# Substitutions in an antibody Fv against 3-dehydroquinate dehydratase

The target was bacterial 3-dehydroquinate dehydratase: MKLLIMNGPNLNLLGQREKDIYGERSFDSYLQELKGMFPEVELDYFQSNVEGELINRIHEARGVYNGVILNAGGYTHTSVALADAIGGVQELVPVVEVHISCILAREEFRHISLIAPKCKGSVMGFGLDSYRLAILSFL

The starting Fv, with VH and VL each numbered sequentially, was: VH: EVQLVQSGAEVKKPGSSVKVSCKASGYTSNYYIMHWVRQAPGQGLEWIGEIAPLFDKTKYNQKFKDRATLTVDKSTSTAYMELSSLRSEDTAVYYCARSSLLSEDPAFKVWGQGTLVTVSS VL: DIQMTQSPSSVSASVGDRVTITCKASQSIGYMLAWYQQKPGKSPKLLIYKVMGLASGVPSRFSDSGSGTDFTLTISSLQPEDFATYFCQQHYKGTATFGGGTKVEIK

The predicted pose of the binder on its target:
């Protein structure tokens, strides 16, 4: 099975804190841990702050990946174009959206996900563990 | 890098209004939330409210809801905070600050230099 | 409204001391908390956003702990540039409430 993990804006800096509060590490370090947990799964990674690059990468997943795990950051609430891209590939490449925090604990305008209706499912509020749970949803 | 530059100090009389500007220099986009925070002399920080121009949404601290108006001129990348019915206790330094609409990080990363508003008769 | 109670209001300390500042929220805010430093005559500066850790350029002597209602900022070994006022800030459900501040003064 081949999965693509996609992170939107500023998520490349995620997880930089001391171990004694919550598990802190860069996403690159966490990605290596995920690869170790799922040795039978081929995990690729992509990060961009640019909406169009996220859209293009979703299109490019067709015929390459069995699924995409997407944390779109604020594009979750703003990007009709990203939602349309997910919808356009969903028959071939299911997308699971993830969020580090529960979006209902954020600003009111974040309470709606434009992309969720096009996704296979959503995982939110588990910190970095949200990505592991999303991988499990494909197995 | 984005910098926020605020308008100059103002002296106002009780009962009047003040409008403080906050202009973003460098890269500009609608993917931000502008916050306004004030600090009375020798006091702590008090959040006034926020505006998310992409959604045309504002949210105010209840204390200021009837007196504060937040706006943005997108063409000039300039945010405004207007406070009406001024009183002497409104004497403070007023800051604009930005958070990213696109980031899961809600913190105020970029702050303006502050604008002193003095309300005296 | 969520109220943030910060203590102490001031602390006198020497270079090299360990300084601990606490914030208590009037209701659970999960991990939706940030810490700021402000020097006299300057704008506040972000130190830590709990979900993301230390802000860029912030030294590792700054750390935070806690969740829910009780939060702590620790400066493990105070340096001359750390004499400032420190504020906590909650971000729960799009409101932004600051603690009253803690002034860290040279002894």
């Amino acid at each position: 099975m081949k999965l693509l993990i996609m992170n939107g804006p500023n998520l490349n800096l995620l997880g930089q804190r001391e171990k004694d509060i919550y598990g802190e590490r860069s996403f690159d370090s966490y990605l290596q841990e995920l690869k170790g947990m799922f040795p039978e799964v081929e995990l690729d990674y992509f990060q961009s702050n640019v909406e169009g690059e996220l859209i293009n990468r979703i299109h490019e997943a067709r015929g390459v990946y069995n699924g995409v795990i997407l944390n779109a950051g604020g594009y979750t609430h703003t990007s009709v174009a990203l939602a349309d891209a997910i919808g356009g590939v969903q028959e071939l490449v299911p997308v699971v959206e993830v969020h580090i925090s529960c979006i209902l604990a954020r600003e009111e305008f974040r309470h709606i996900s434009l992309i969720a209706p096009k996704c296979k499912g959503s995982v939110m509020g588990f910190g970095l563990d949200s990505y592991r749970l999303a991988i499990l949803s494909f197995l | 890098e984005v910098q926020l530059v605020q308008s100059g100090a103002e002296v106002k009389k009780p009962g009047s209004s003040v409008k403080v500007s906050c202009k973003a220099s460098g890269y500009t986009s609608n993917y931000y939330i502008m916050h306004w925070v004030r600090q009375a002399p020798g006091q702590g920080l008090e959040w006034i409210g926020e505006i998310a121009p992409l959604f045309d949404k504002t949210k105010y601290n209840q204390k200021f809801k009837d007196r504060a108006t937040l706006t943005v001129d997108k063409s000039t990348s300039t945010a405004y905070m207007e406070l009406s019915s001024l009183r002497s206790e409104d004497t403070a330094v007023y800051y604009c600050a930005r958070s990213s609409l696109l980031s899961e990080d809600p913190a105020f990363k970029v702050w303006g230099q502050g604008t002193l508003v003095t309300v005296s008769s | 409204d969520i109220q943030m109670t910060q203590s102490p209001s001031s602390v006198s300390a020497s270079v090299g001391d360990r300084v601990t500042i606490t914030c208590k929220a009037s209701q659970s805010i999960g991990y939706m908390l940030a810490w700021y430093q402000q020097k006299p005559g300057k704008s506040p500066k972000l130190l830590i956003y709990k979900v993301m850790g230390l802000a860029s350029g912030v030294p590792s002597r700054f750390s935070d702990s806690g969740s829910g209602t009780d939060f702590t900022l620790t400066i493990s070994s105070l340096q001359p540039e750390d004499f400032a006022t420190y504020f906590c800030q909650q971000h729960y459900k799009g409101t932004a409430t600051f603690g009253g501040g803690t002034k860290v003064e040279i002894k």

All structures and binding effects described here were computed, and would need confirming by experiment.

Variant 1. The predicted consequence of VH L54->Y + VH L101->W + VH S103->A was weaker binding than the starting design, which remained the current lead. VH L54 had packed against target T78, VH L101 against target F109, and VH S103 against target N10. Two bulkier aromatic side chains may have crowded the interface, but the variant could not be placed reliably on the target, so the cause was uncertain.

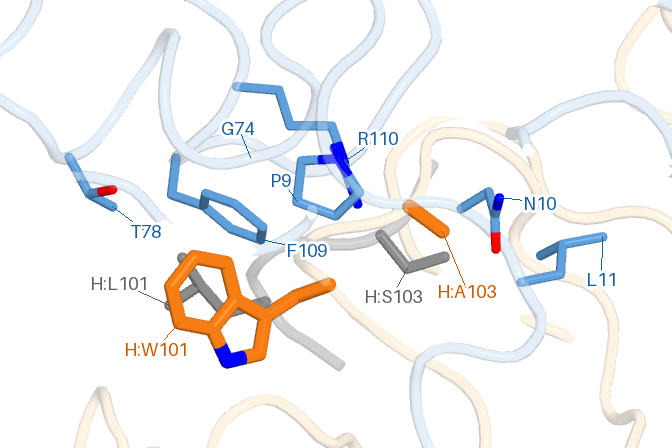
VH L101->W and VH S103->A near target N10, F109 and R110, with old side chains gray, new ones orange and target residues blue. In every panel, a dashed line is a polar contact in that particular model; some don't hold up in repeat predictions, and the text doesn't count them.

Variant 2. The VH F55->V + VH L102->D mutant was expected to bind far less avidly than the current lead. VH F55 had rested on target T78 and F109, while VH L102 lay against target P9, G74 and Y75. No dependable complex emerged. Shrinking an aromatic ring to valine removes packing surface, and aspartate is costly to bury where leucine sat, so either substitution could have contributed.

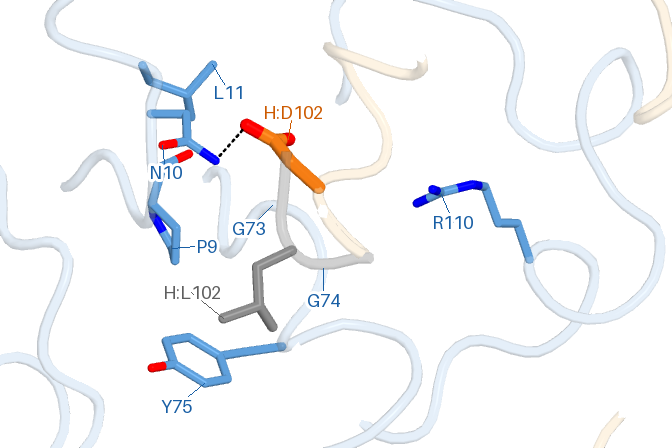
VH L102->D beside target P9, G74 and Y75.

Variant 3. Set against the current lead, the VH L101->W + VH P106->E + VL G94->E variant was predicted to bind far more weakly. VH L101 had contacted target F109 and R110, VH P106 had leaned on target R106, and VL G94 had grazed target R106 and E107. Glutamates might seem suited to the arginine, but the acidic target E107 lay next to it. Repulsion and the bulk of tryptophan were both plausible causes, with no trustworthy structure to decide between them.

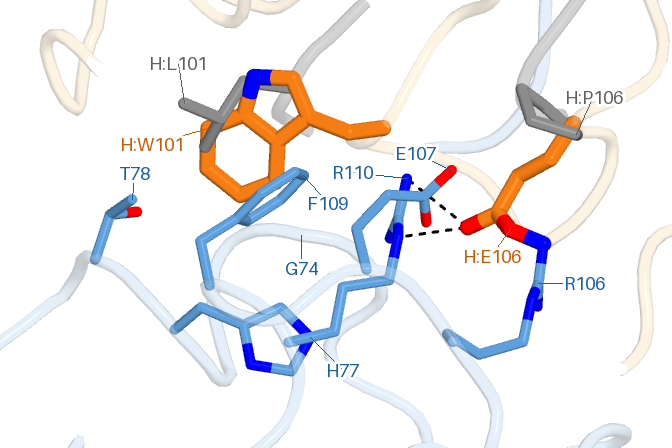
VH L101->W and VH P106->E with target R106, E107, F109 and R110.

Variant 4. VH Y31->H + VL K93->R pushed predicted binding downward. VH Y31 had only brushed target T78, whereas VL K93 had packed against target A105 and shared a backbone hydrogen bond with it. Arginine keeps lysine's charge but ends in a broader group, which may have fitted less well. The variant's binding geometry was unresolved, and neither substitution could be singled out.

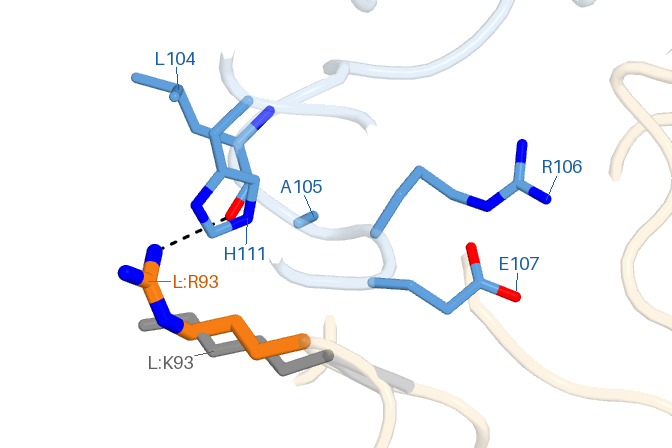
VL K93->R near target A105, R106 and E107.

Variant 5. The VH P106->D + VL G94->S variant performed worse than the current lead in the predictions. Both original residues had sat by target R106, and their replacements could not be positioned with confidence. Proline restricts a backbone and glycine permits unusual turns, so replacing them may have disturbed the shapes of CDR-H3 and CDR-L3.

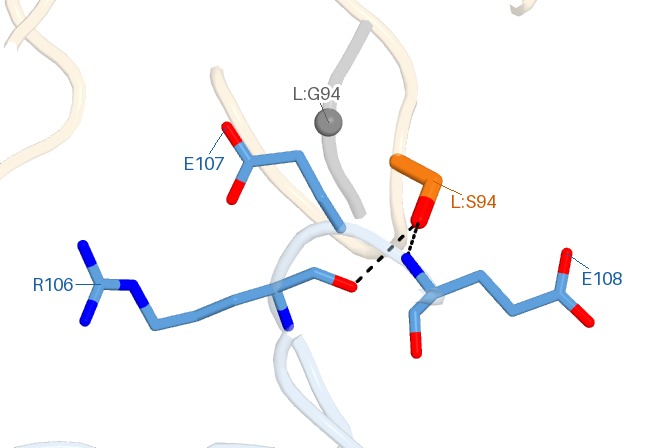
VL G94->S beside target R106, E107 and E108.

Variant 6. With VH I33->V + VH L102->S, computed affinity stayed about level with the current lead, and the pair was not carried forward. VH V33 only skimmed target F109, where isoleucine had packed. VH S102 gave up leucine's packing on target P9, G74 and Y75 and its backbone hydrogen bond to G74. The Fv shifted, losing some other contacts but bringing VH E50 against target E107 and forming hydrogen bonds from the VH S103 backbone to target R106 and from VH E104 to target S101. These gains may have offset the losses.

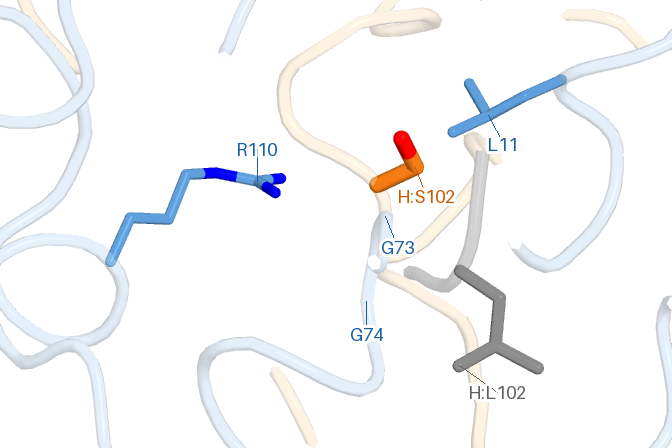
VH L102->S near target G73, G74 and R110, with the old binder laid onto the new pose.

Variant 7. The modelled consequence of VH S100->N + VL K93->G was stronger binding, and this variant became the current lead. VH N100 lost the backbone hydrogen bond that serine had made to target R110, keeping only faint contact with target N10 and R110. VL G93 gave up lysine's packing on target A105 but preserved the backbone hydrogen bond, which evidently needed no side chain. The contacts did not explain the gain, although glycine may have let CDR-L3 settle more easily.

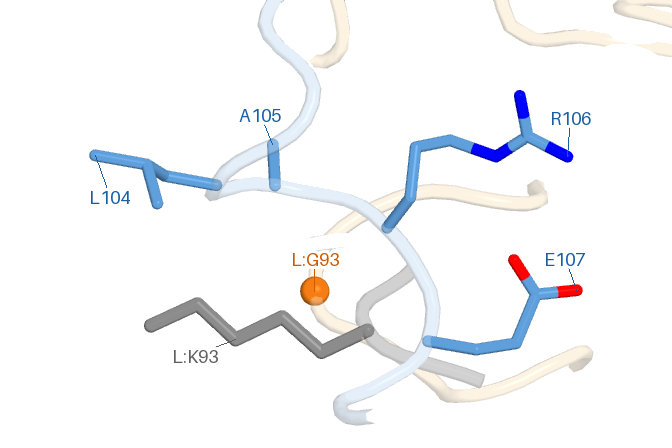
VL K93->G with target L104, A105 and R106.

Variant 8. The VH Y31->D + VH L101->Y mutant was predicted to bind far less avidly than the current lead. In that lead, VH Y31 packed against target T78, and VH L101 touched target F109 while its backbone hydrogen-bonded to target R110. The variant gave no reliable complex. As in variants 1 and 3, an aromatic residue at VH 101 accompanied a decline, suggesting limited room, though it was never tested alone.

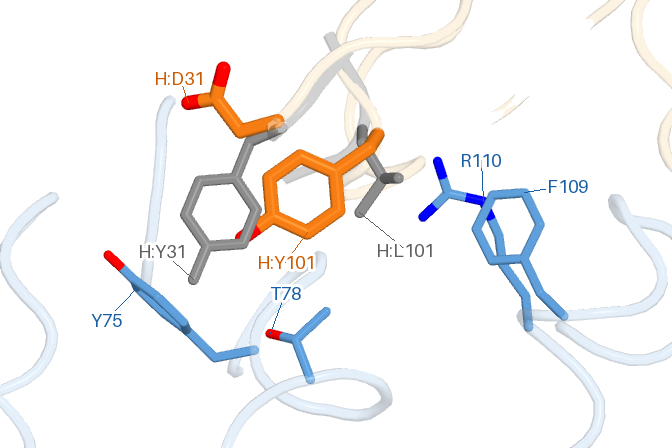
VH L101->Y and VH Y31->D near target Y75, T78, F109 and R110, with the variant laid onto the earlier design's pose.

Variant 9. Compared with the current lead, the VH E50->H + VH N100->H + VL G53->Y variant was computed to bind more tightly, and it took over as lead. VH E50 had held a negative charge close to target E107, and histidine removed that pairing while lightly touching target E107 and F109. VH H100 made only glancing contact with target N12 and R110. VL Y53 packed against target L128, whereas glycine had merely brushed target Q16. The Fv shifted, and VL M52 lost its packing on target L14. Relief of repulsion was a plausible benefit, but the three substitutions shared the credit.

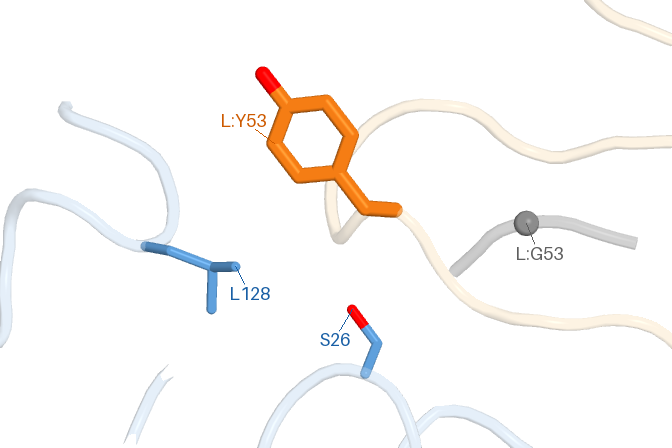
VL G53->Y with target S26 and L128, the old binder laid onto the new pose.

Variant 10. VH H50->E + VL G93->K pushed predicted binding sharply downward. Both substitutions restored starting residues, replacing the histidine near target E107 and the glycine whose backbone bonded to target A105. No well-defined complex was obtained. Renewed repulsion from target E107 would fit variant 9, but the returning lysine could also have mattered.

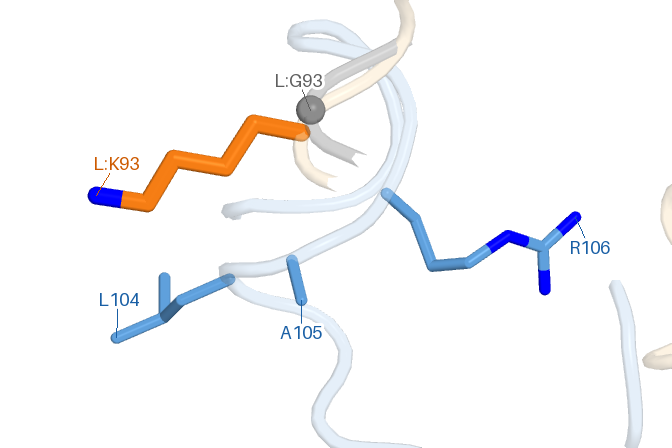
VL G93->K beside target L104, A105 and R106.

Variant 11. The VH H100->N + VL M32->D variant performed worse than the current lead in the modelling. VH 100 touched the target only lightly with either side chain. VL M32 had packed against target A105 and R106, but aspartate made no lasting contact, despite the arginine's opposite charge. The Fv moved, and although VH F55 and VH S103 gained contacts, VH E104 lost its packing and hydrogen bond with target I100. Methionine's long, nonpolar side chain may have suited this surface better than a short acid.

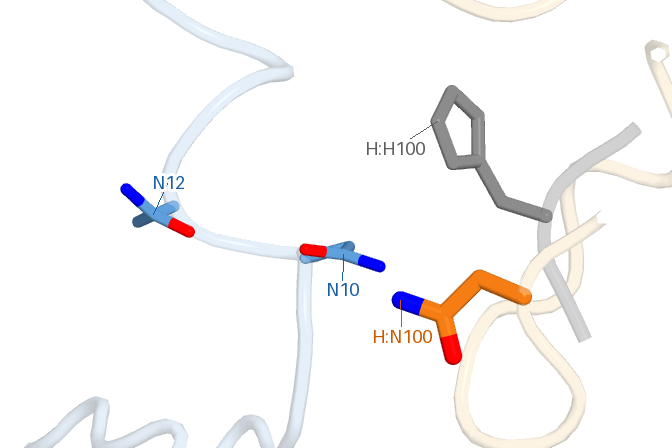
VH H100->N near target N10 and N12.

Variant 12. With VH Y27->V + VH L101->I + VL Y53->K, predicted affinity fell far below that of the current lead. VH 27 had no stable target contact before or after, and VH I101 kept leucine's contacts with target F109 and R110. VL K53 lost tyrosine's packing on target L128 and only grazed target Y22 and G23. Elsewhere, VH I33 and VH E104 each gained a contact, so the visible changes did not account for so large a drop.

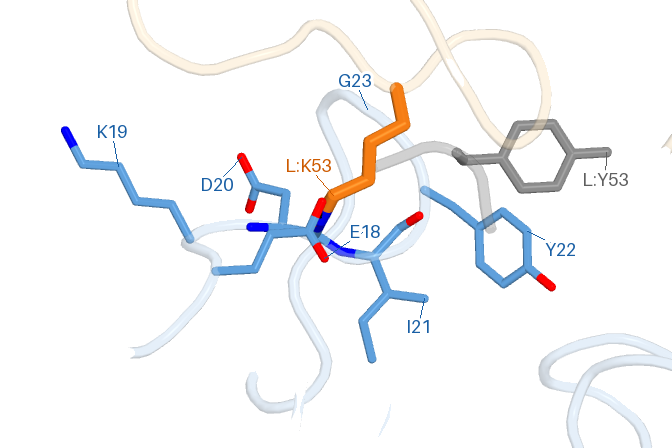
VL Y53->K near target I21, Y22 and G23, with the old binder laid onto the new pose.

Variant 13. The expected consequence of VH K109->M + VL M32->W + VL A55->W was greatly weakened binding. VH M109 lost lysine's faint contacts with target L11 and Y22, while VL W55 just reached target Y22, G23 and E24 from a previously unengaged position. VL W32 lay against target S101 instead of A105 and R106. The Fv shifted, and VH E104 lost its hydrogen bond to target N71, suggesting that the added bulk may have pulled CDR-H3 out of position.

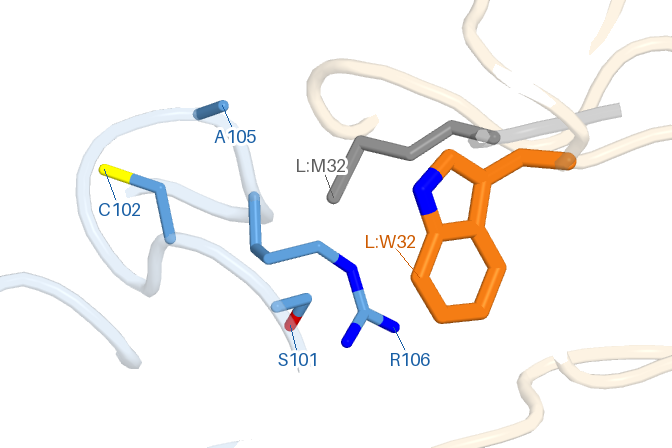
VL M32->W with target S101, A105 and R106.

Variant 14. The VL Y31->F + VL Y53->G mutant was predicted to bind more avidly than the current lead, and replaced it. VL Y31 had contacted target I100 and S101 in the starting design but by now had no consistent partner. Phenylalanine, which lacks the hydroxyl, packed against target I100, S101 and G127. VL G53 gave up target L128 and only brushed target E24. As the Fv shifted, VL M52 regained target L14, and VH E104 added packing on target L11 and a hydrogen bond to the target S101 backbone. The less polar ring, the smaller residue at VL 53, or both may have allowed a closer fit.

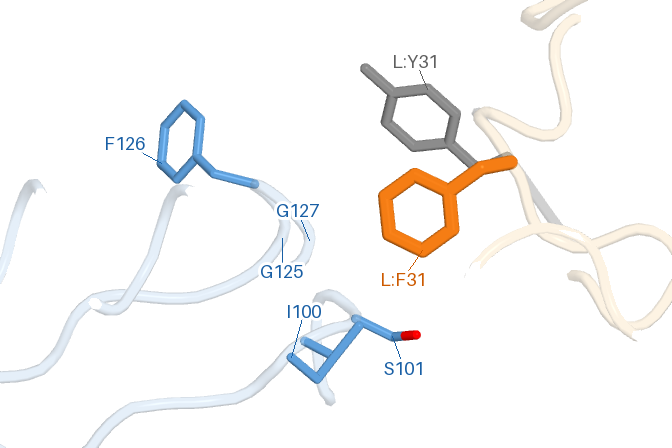
VL Y31->F beside target I100, S101 and G127.

Variant 15. Relative to the current lead, the VL V51->I + VL G94->S variant was modelled to bind more weakly. VL I51 kept valine's packing on target I100 and also reached target G127. VL S94 stayed in light contact with target R106 and E107 but no longer brushed A105. These small changes did not explain the decline. A need for glycine's flexibility at VL 94 would fit variants 3 and 5 too, though none isolated it.

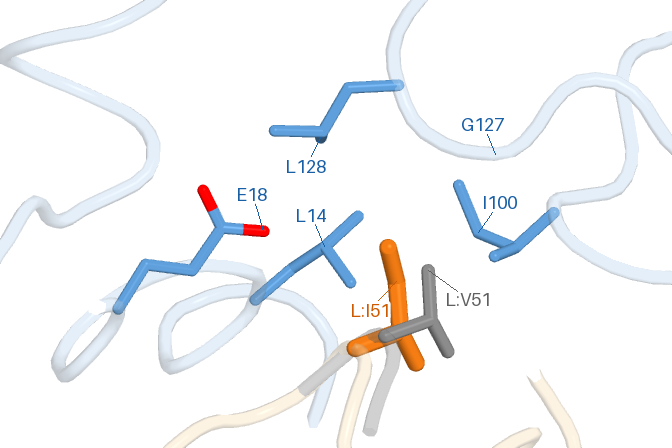
VL V51->I near target L14, I100 and G127.

Variant 16. VH F55->W + VH P106->D drove computed binding steeply downward. Tryptophan covered the same target residues as phenylalanine: H77, T78 and F109. VH D106 formed a salt bridge with target R106, which proline had only grazed in the current lead, but it also came close to the like-charged target E107. Although VH S103 gained a backbone hydrogen bond to target R106, VH E104 lost its packing on target H99 and I100 and its bond to the target S101 backbone. Repulsion and a disturbed loop may have outweighed the salt bridge.

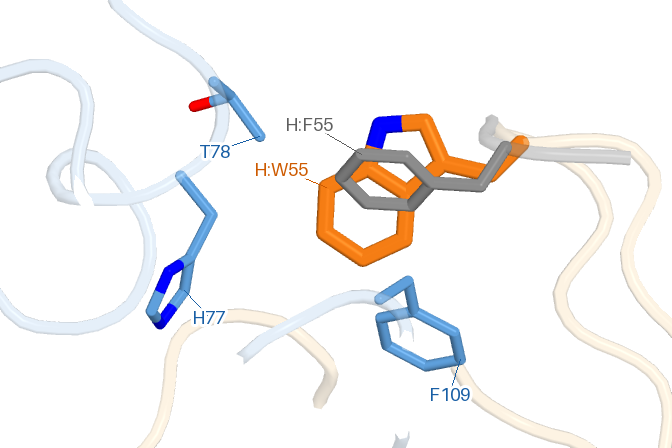
VH F55->W with target H77, T78 and F109.

Variant 17. The VH I33->V + VH H50->E + VL M52->F variant was predicted to perform worse than the current lead. VH V33 kept target F109 but no longer packed against target E107, and VH E50 again put a negative charge near that glutamate. VL F52 rested on target L11, giving up methionine's packing on target L14 and its backbone hydrogen bond with target G15. VH E104 also lost its bond to the target S101 backbone. Any of the three substitutions could have contributed.

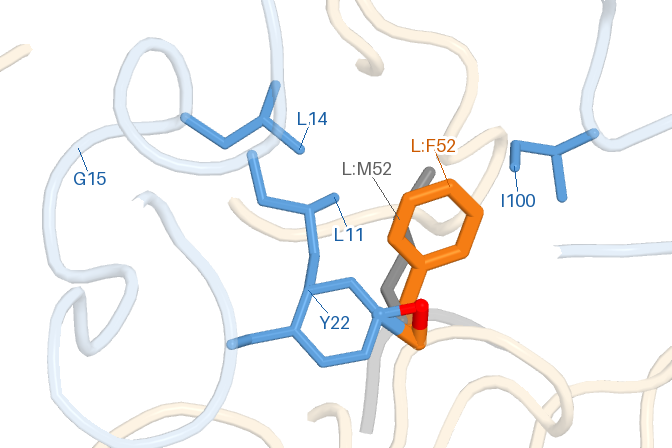
VL M52->F near target L11, L14 and G15.

Variant 14 was the best design overall, with far better predicted binding than the start. It carried VH E50->H + VH S100->H + VL Y31->F + VL K93->G, with VL 53 back at its original glycine.

Its sequence was: VH: EVQLVQSGAEVKKPGSSVKVSCKASGYTSNYYIMHWVRQAPGQGLEWIGHIAPLFDKTKYNQKFKDRATLTVDKSTSTAYMELSSLRSEDTAVYYCARSHLLSEDPAFKVWGQGTLVTVSS VL: DIQMTQSPSSVSASVGDRVTITCKASQSIGFMLAWYQQKPGKSPKLLIYKVMGLASGVPSRFSDSGSGTDFTLTISSLQPEDFATYFCQQHYGGTATFGGGTKVEIK

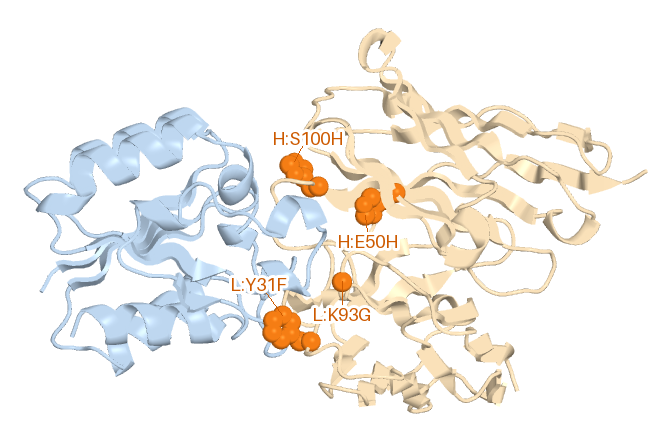
The whole final complex, with the target pale blue, the binder pale orange and side chains that differ from the start as orange spheres.

Against this target, the predictions favored an interface centered on CDR-H3. Glutamate at VH 104 hydrogen-bonded to target N71 and the backbone of I100 and S101, and several weaker variants lost part of that network. Leucines at VH 101 and 102 combined backbone hydrogen bonds with packing on target F109 and on target P9, G74 and Y75, respectively, although serine at VH 102 was tolerated in one pairing.

Around that loop, the models favored largely nonpolar side chains: VH Y31, I33, L54 and F55 over the patch containing target T78 and F109, VL F31 and V51 on target I100, VL M32 and Y92 on target A105, and VL M52 on target L14. Glycine at VL 93 sufficed for the backbone bond to target A105, and designs with histidine at VH 50 were preferred to those with glutamate.

The predictions disfavored variants with acidic residues near target E107, even when target R106 offered a salt bridge, along with those carrying aromatic residues at VH 101 or VL 32, or replacing VH P106 or VL G94. Because every variant combined substitutions, each of these preferences remained an inference.